A tryptophan lies on one of the target's helices, presenting a broad ring to both strands of a 65-residue minibinder. The target is the antitoxin SocA-like Panacea domain-containing protein.

Target sequence: MYDARHIANWFVNRARQDGRQLTIMQLLKLVYISHGWHLEMQNSPLVINKIEAWKFGPVIPDVYNSFRPQGVVVGAPLPLNAPPLSPRDVHLLEQIYKNYGTMSAQQLSDLTHEPGGPWDQATRTWGYFAPIPNNLILGHYQEKRRRAAA

Starting binder: MRDEDEEEFRRLIEVPASEEEQAAFNADPGREAKYRRLSPERRRRIARIPFEFEDADGRRVRVFA

Every structure here is a model, and every verdict on binding is a prediction drawn from the modelled interface, with nothing measured. Each step makes one change to the best design so far, the incumbent, and only an improvement is carried forward.

Q: In the binder's second helix, N26 touches target G127 and Y128 and hydrogen-bonds to the latter's backbone. What does N26F do?

A: It is predicted to be tolerated, and the start remains the incumbent. The pose shifts, bringing the ring against target K55 and F56. Contacts gained may simply offset contacts lost.

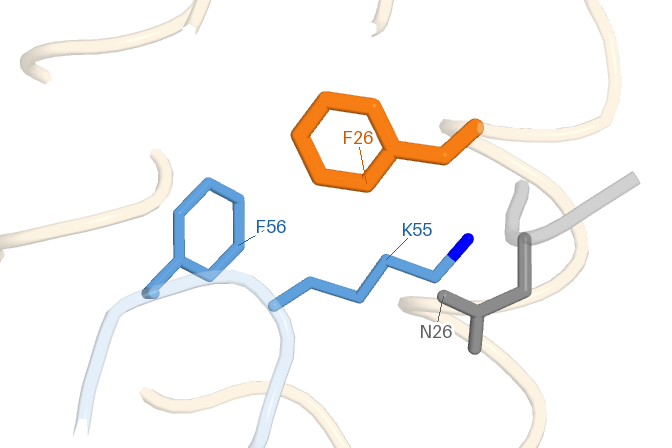
N26F near target K55 and F56, with the old binder laid onto the new pose, the old side chain gray, the new one orange and target residues blue. These views use one predicted model apiece and draw its polar contacts as dashes; the text goes by what most predictions agree on, which may be fewer bonds.

Q: F53, on the binder's first strand, sits among target W37, M41, Q95, I96 and Y100. How does F53M fare?

A: Computed binding goes up, and this becomes the incumbent. Methionine keeps target W37, M41 and Q95, while binder F64 gains a backbone hydrogen bond to target K144. A slimmer side chain may suit this largely hydrophobic patch better than a rigid ring, letting the neighbouring strand settle.

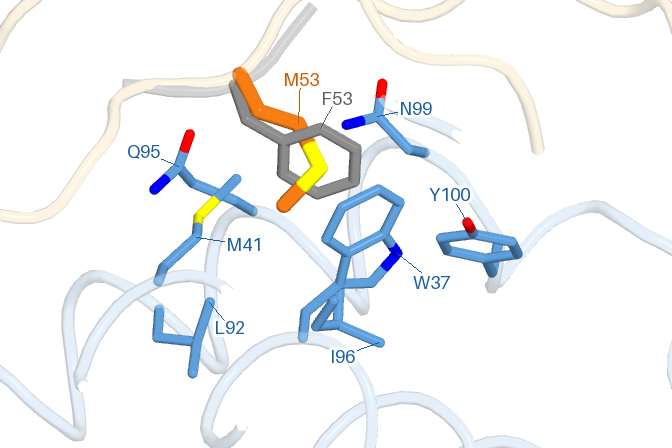
F53M among target W37, M41, Q95, I96 and Y100.

Q: R43, in the binder's third helix, only grazes target P115. What happens when R43G removes the side chain?

A: The change is predicted to be advantageous and joins F53M in the incumbent. Glycine lightly touches target D110 and L111; binder R44 now meets target P115, and binder I46 reaches target M103. Glycine usually costs a helix stability, so shedding a long, charged side chain presumably helps the fit enough to compensate.

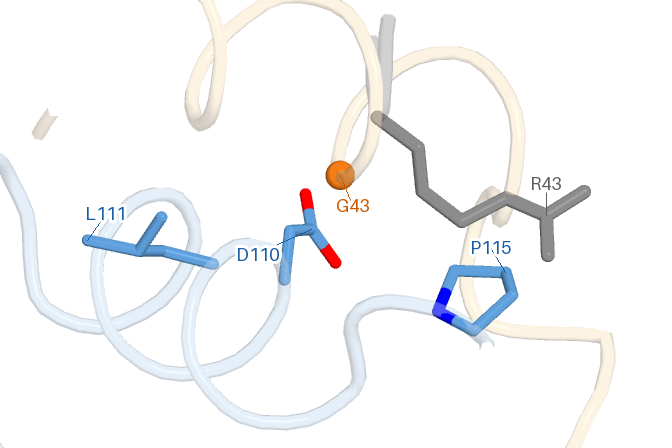
R43G beside target D110, L111 and P115.

Q: V15, in a binder loop, rests against target W54 and F129. What follows from V15G?

A: Computed binding holds level. Glycine keeps only a faint contact with target W54, but binder P16 takes up target F129, which may cover the loss.

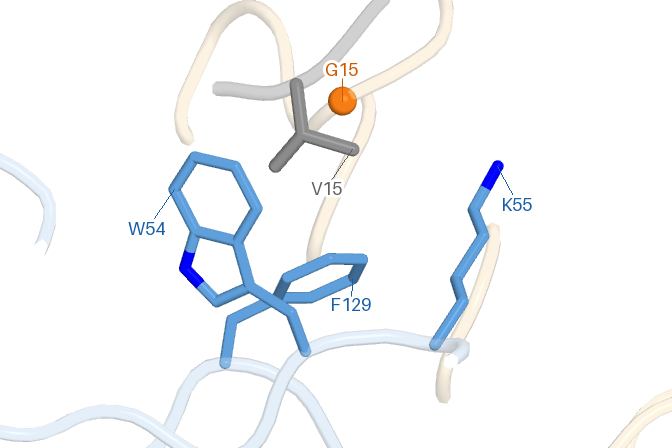
V15G with target W54, K55 and F129.

Q: Binder E32, in the third helix, just brushes target Y128. Does E32M shift the balance?

A: Predicted binding stays about the same. Methionine does lie more fully against that tyrosine, but binder R31 loses its contact with the same residue, so this looks like an even trade.

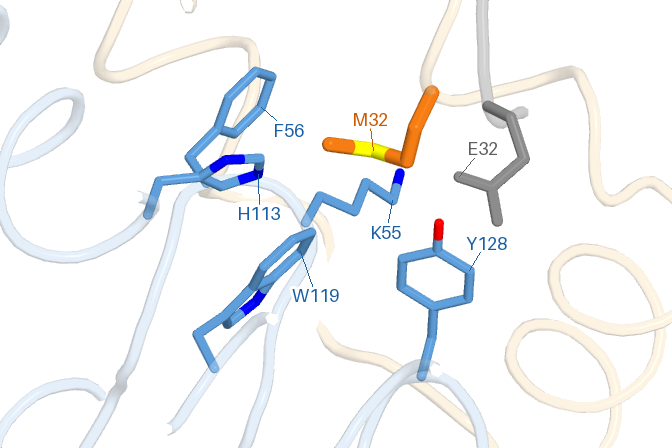
E32M near target H113, W119 and Y128.

Q: Further along that helix, L38 leans on target F56. What comes of L38F?

A: The ring is predicted to be tolerated, without advantage. It meets target D110 and H113, while binder R36 loses its salt bridge to target D120 and its hydrogen bond to target T123. These effects may cancel.

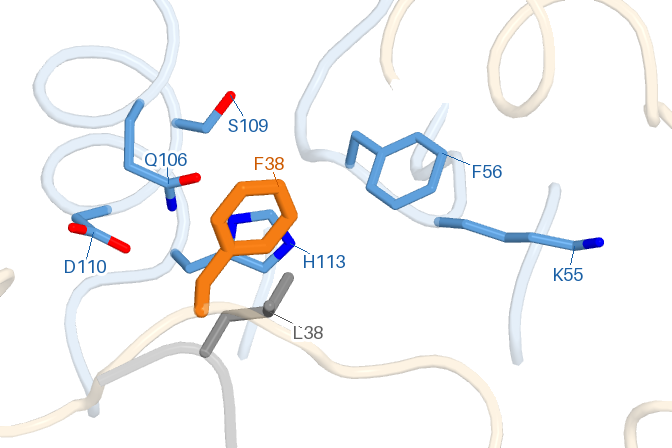
L38F among target F56, D110 and H113.

Q: And if the same leucine, still against target F56 in the incumbent, shrinks through L38V?

A: Again computed binding hardly moves. Valine only skims target D110, suggesting that leucine's contact with target F56 contributes little.

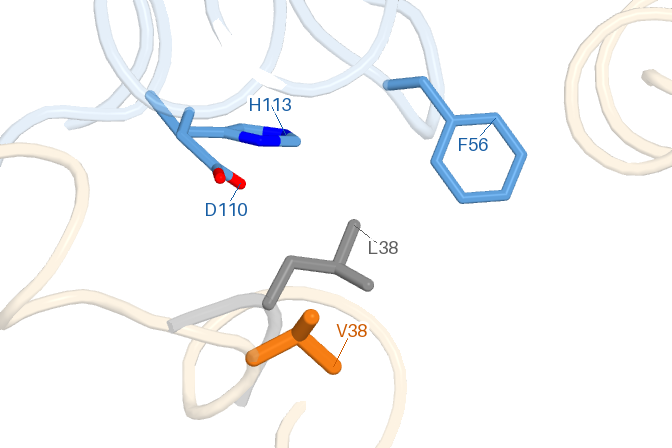
L38V with target F56, D110 and H113.

Q: L12, in the binder's first helix, also touches target F56. Where does L12V rank?

A: It is predicted to bind about as well as the incumbent. Valine keeps target F56 and adds target M25 and Y64, with a backbone hydrogen bond to the latter. The contacts do not explain why no gain follows.

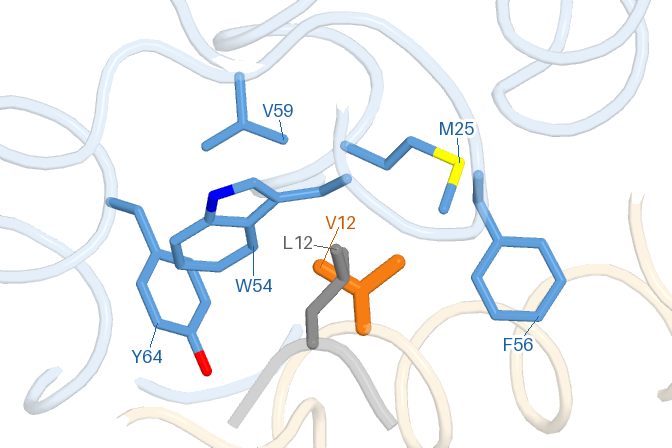
L12V among target M25, F56 and Y64.

Q: On the binder's second strand, R62 lies against target A148. What does reversing its charge with R62E do?

A: The reversal is predicted to be tolerated. Glutamate makes only glancing contact with target R145 and A148. Binder D55 regains a salt bridge to target R145, yet the incumbent stands.

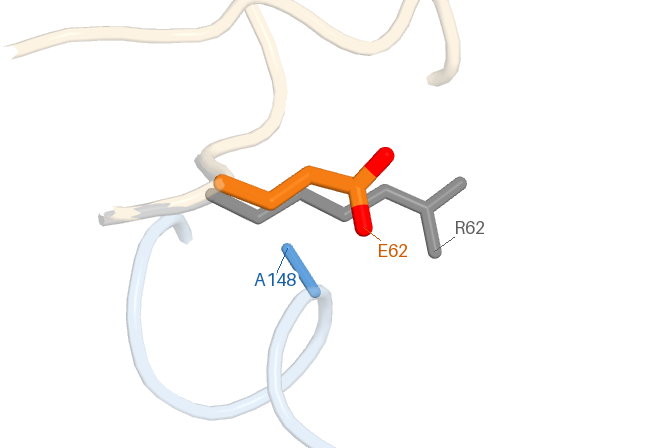
R62E beside target A148.

Q: Back on the first strand, binder M53 contacts target W37, M41 and Q95. How does M53L compare?

A: Computed binding is essentially unchanged, so methionine stays. Leucine reaches the same residues, which suggests that the patch favors a medium aliphatic side chain over phenylalanine and has no special need for sulfur.

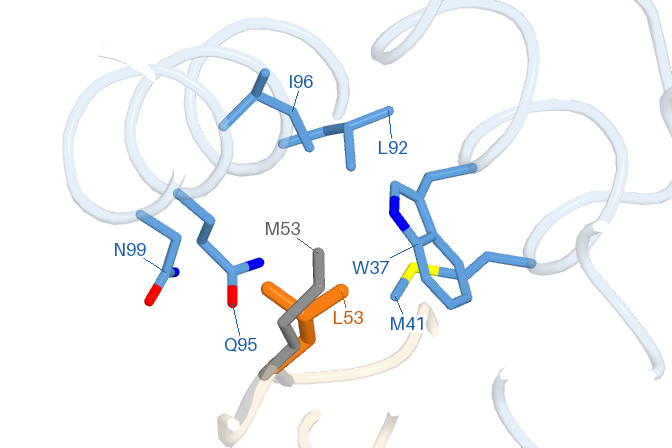
M53L among target W37, M41 and Q95.

Q: I46, in the binder's third helix, nestles against target M103, Q107 and L111. What about I46M?

A: This swap is predicted to be neutral. Methionine keeps the same partners, so either hydrophobic shape seems able to cover this surface.

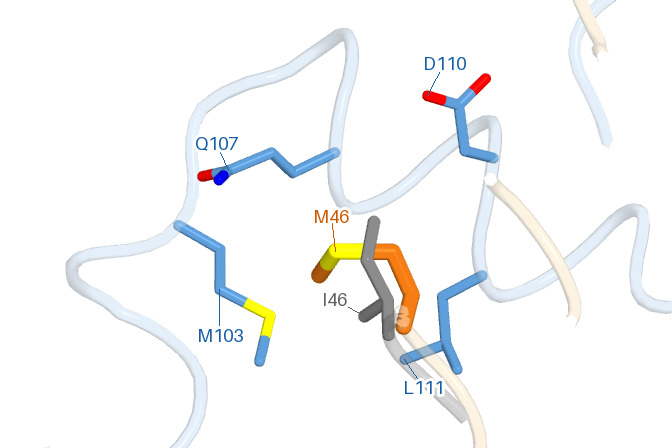
I46M against target M103, Q107 and L111.

Q: The binder's C-terminal A65 touches target Y100, and its backbone hydrogen-bonds to target K144. What is the effect of A65Y?

A: Computed binding stays where it was. Tyrosine keeps those interactions, spreads over target N99, M103 and L111, and adds hydrogen bonds with target N99 and Y100. Binder F51 loses target M103, however, so the ring may partly be taking over surface already in use.

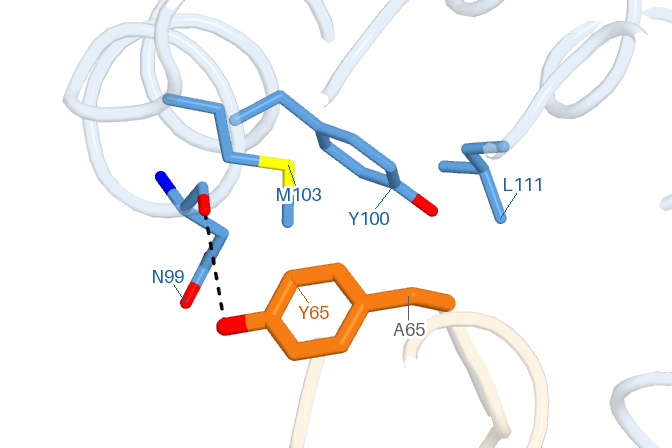
A65Y with target N99, Y100, M103 and L111.

Q: Binder R62 still rests on target A148 from the second strand. How does R62W turn out?

A: Tryptophan is predicted to be tolerated, with no gain. Like glutamate, it scarcely reaches target R145 and A148. Positive, negative and aromatic side chains rank alike here, so the position probably contributes little.

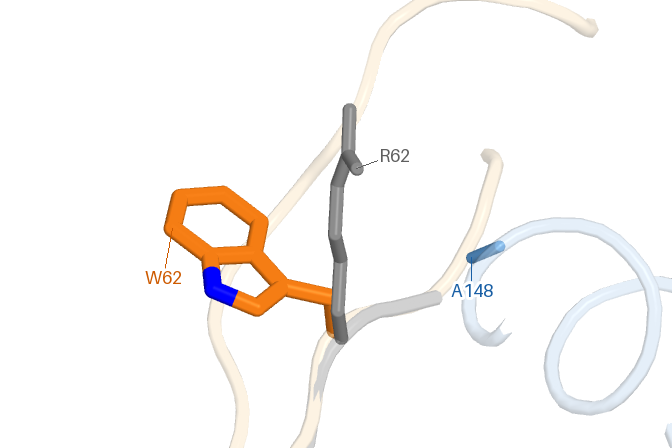
R62W beside target A148.

Q: G43, in the binder's third helix, sits lightly against target D110 and L111. What does G43N bring?

A: No real change in computed binding, and glycine stays. Asparagine hydrogen-bonds to the backbones of both residues and touches target E114, while binder R44 lets go of target P115. The position evidently has room for a short neutral side chain, pointing to length or charge as arginine's drawback.

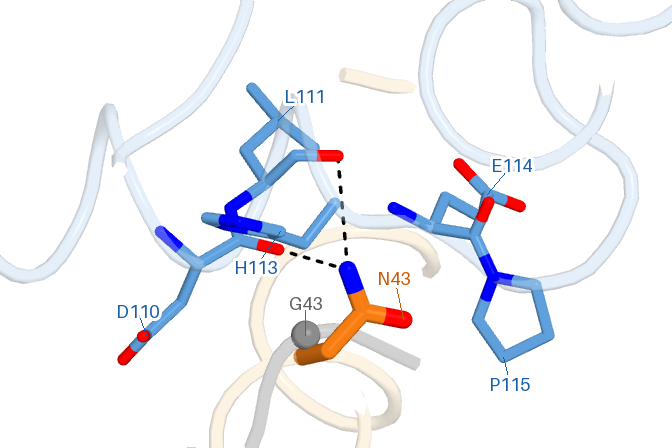
G43N among target D110, L111, E114 and P115.

Q: F64, on the binder's second strand, covers target R147 and A148 and shares a backbone hydrogen bond with target K144. What happens with F64N?

A: Losing the ring is predicted to be tolerated. Asparagine touches target K144 and A148 and preserves the backbone bond, which may matter more than the side chain does.

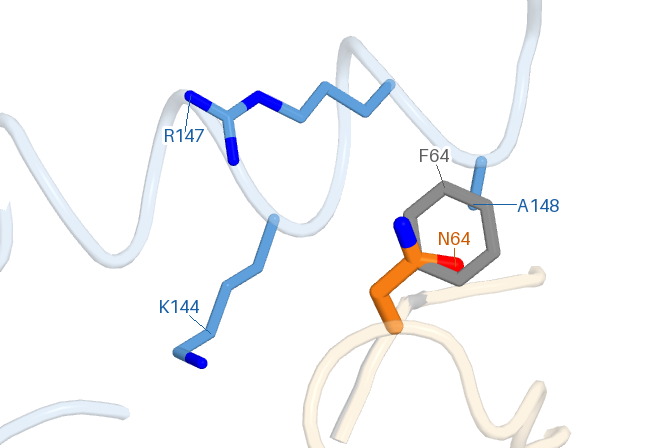
F64N with target K144, R147 and A148.

Q: In the first helix, binder L12 remains against target F56. How does enlarging it with L12F play out?

A: The variant and the incumbent are about level in predicted binding. The ring lies on target K55 instead. With valine, leucine and phenylalanine all comparable, this position appears undemanding about hydrophobic size.

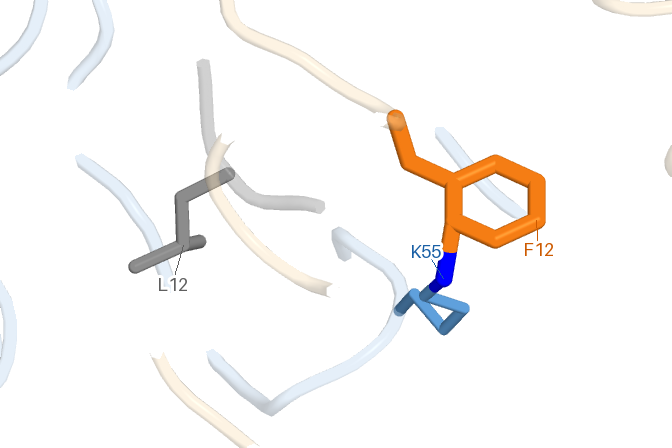
L12F beside target K55, with the old binder overlaid on the new pose.

Q: P40, in the binder's third helix, has a marginal contact with target P115. What does P40A do?

A: Computed binding goes up, and the change enters the incumbent. The pose shifts and alanine settles against target P115. Binder Y35 now touches target H113, binder S39 hydrogen-bonds to that histidine, and binder R36 hydrogen-bonds to target Y128, although binder F25 leaves target Y128 and F129. Removing proline's backbone constraint plausibly lets the helix seat better.

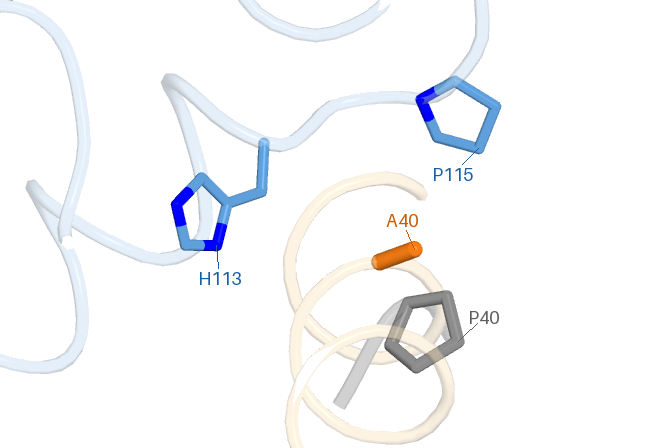
P40A with target H113 and P115.

Q: In this pose, E14 of the binder's first helix just reaches target M25 and Q106. Does shortening it with E14D matter?

A: The change is predicted to be tolerated and no more. Aspartate has no lasting contact with the target, so glutamate's faint ones were probably worth little.

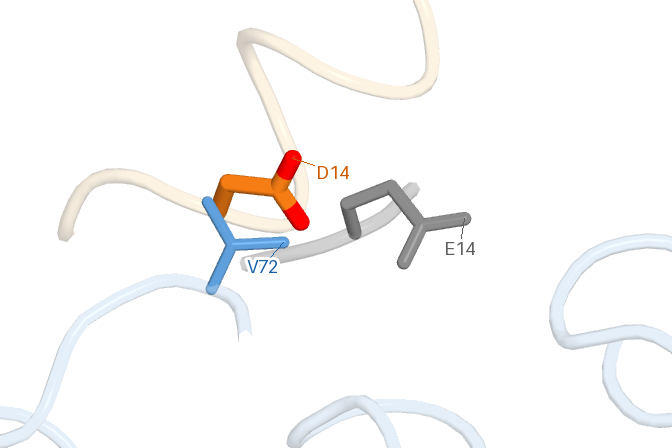
E14D with target V72, the old binder overlaid on the new pose.

Q: S39, in the binder's third helix, hydrogen-bonds to target D110 and H113 and lies against the histidine. What results from S39D?

A: It is predicted to be damaging, and the incumbent keeps serine. Aspartate still bonds to target H113, but it places a negative charge beside target D110. The pose shifts, and binder Y35 loses target F56 and H113. Exchanging a hydrogen bond for repulsion between carboxylates is the likely cause.

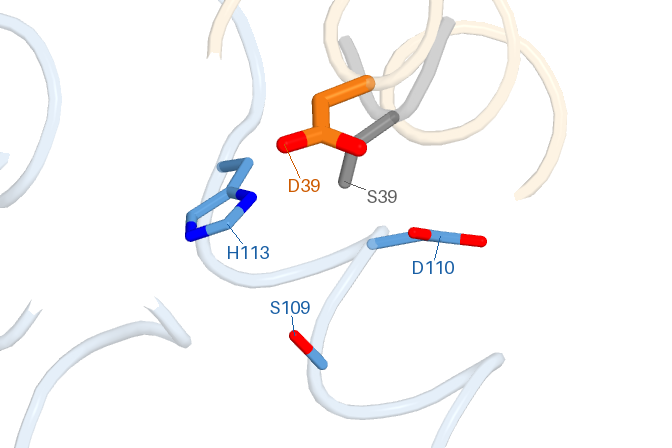
S39D near target S109, D110 and H113.

The best design of the series carries P40A/R43G/F53M. Its predicted binding is far better than that of the start, and its interface is modelled with confidence.

Final binder: MRDEDEEEFRRLIEVPASEEEQAAFNADPGREAKYRRLSAERGRRIARIPFEMEDADGRRVRVFA

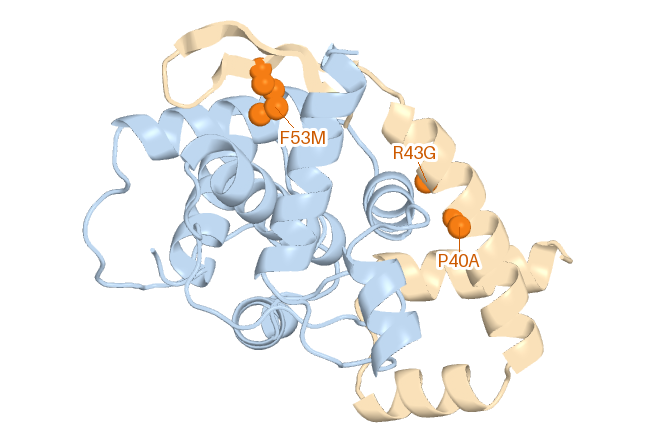
The whole final complex, with the target pale blue, the binder pale orange and the side chains changed by P40A/R43G/F53M as orange spheres.

So what does this target want from a binder? The predictions favor an interface carried by the third helix and the two strands. Along the helix, they prefer alanine to proline at binder position 40, facing target P115, and glycine or asparagine to arginine at position 43. Serine suits position 39, between target D110 and H113, and isoleucine or methionine serves at 46, over target M103 and L111. Binder R36 and R42 form salt bridges with target D120 and D110 respectively, though no step tests their worth.

On the strands, the predictions favor methionine or leucine at binder position 53, against target W37 and M41, and the best model has backbone hydrogen bonds from positions 64 and 65 to target K144. The changes tried at binder positions 12, 14, 15, 26, 32, 38, 62, 64 and 65 make little difference to computed binding, even when they add contacts. The choices the predictions disfavor are phenylalanine at 53, arginine at 43, proline at 40 and a negative charge at 39, next to target D110.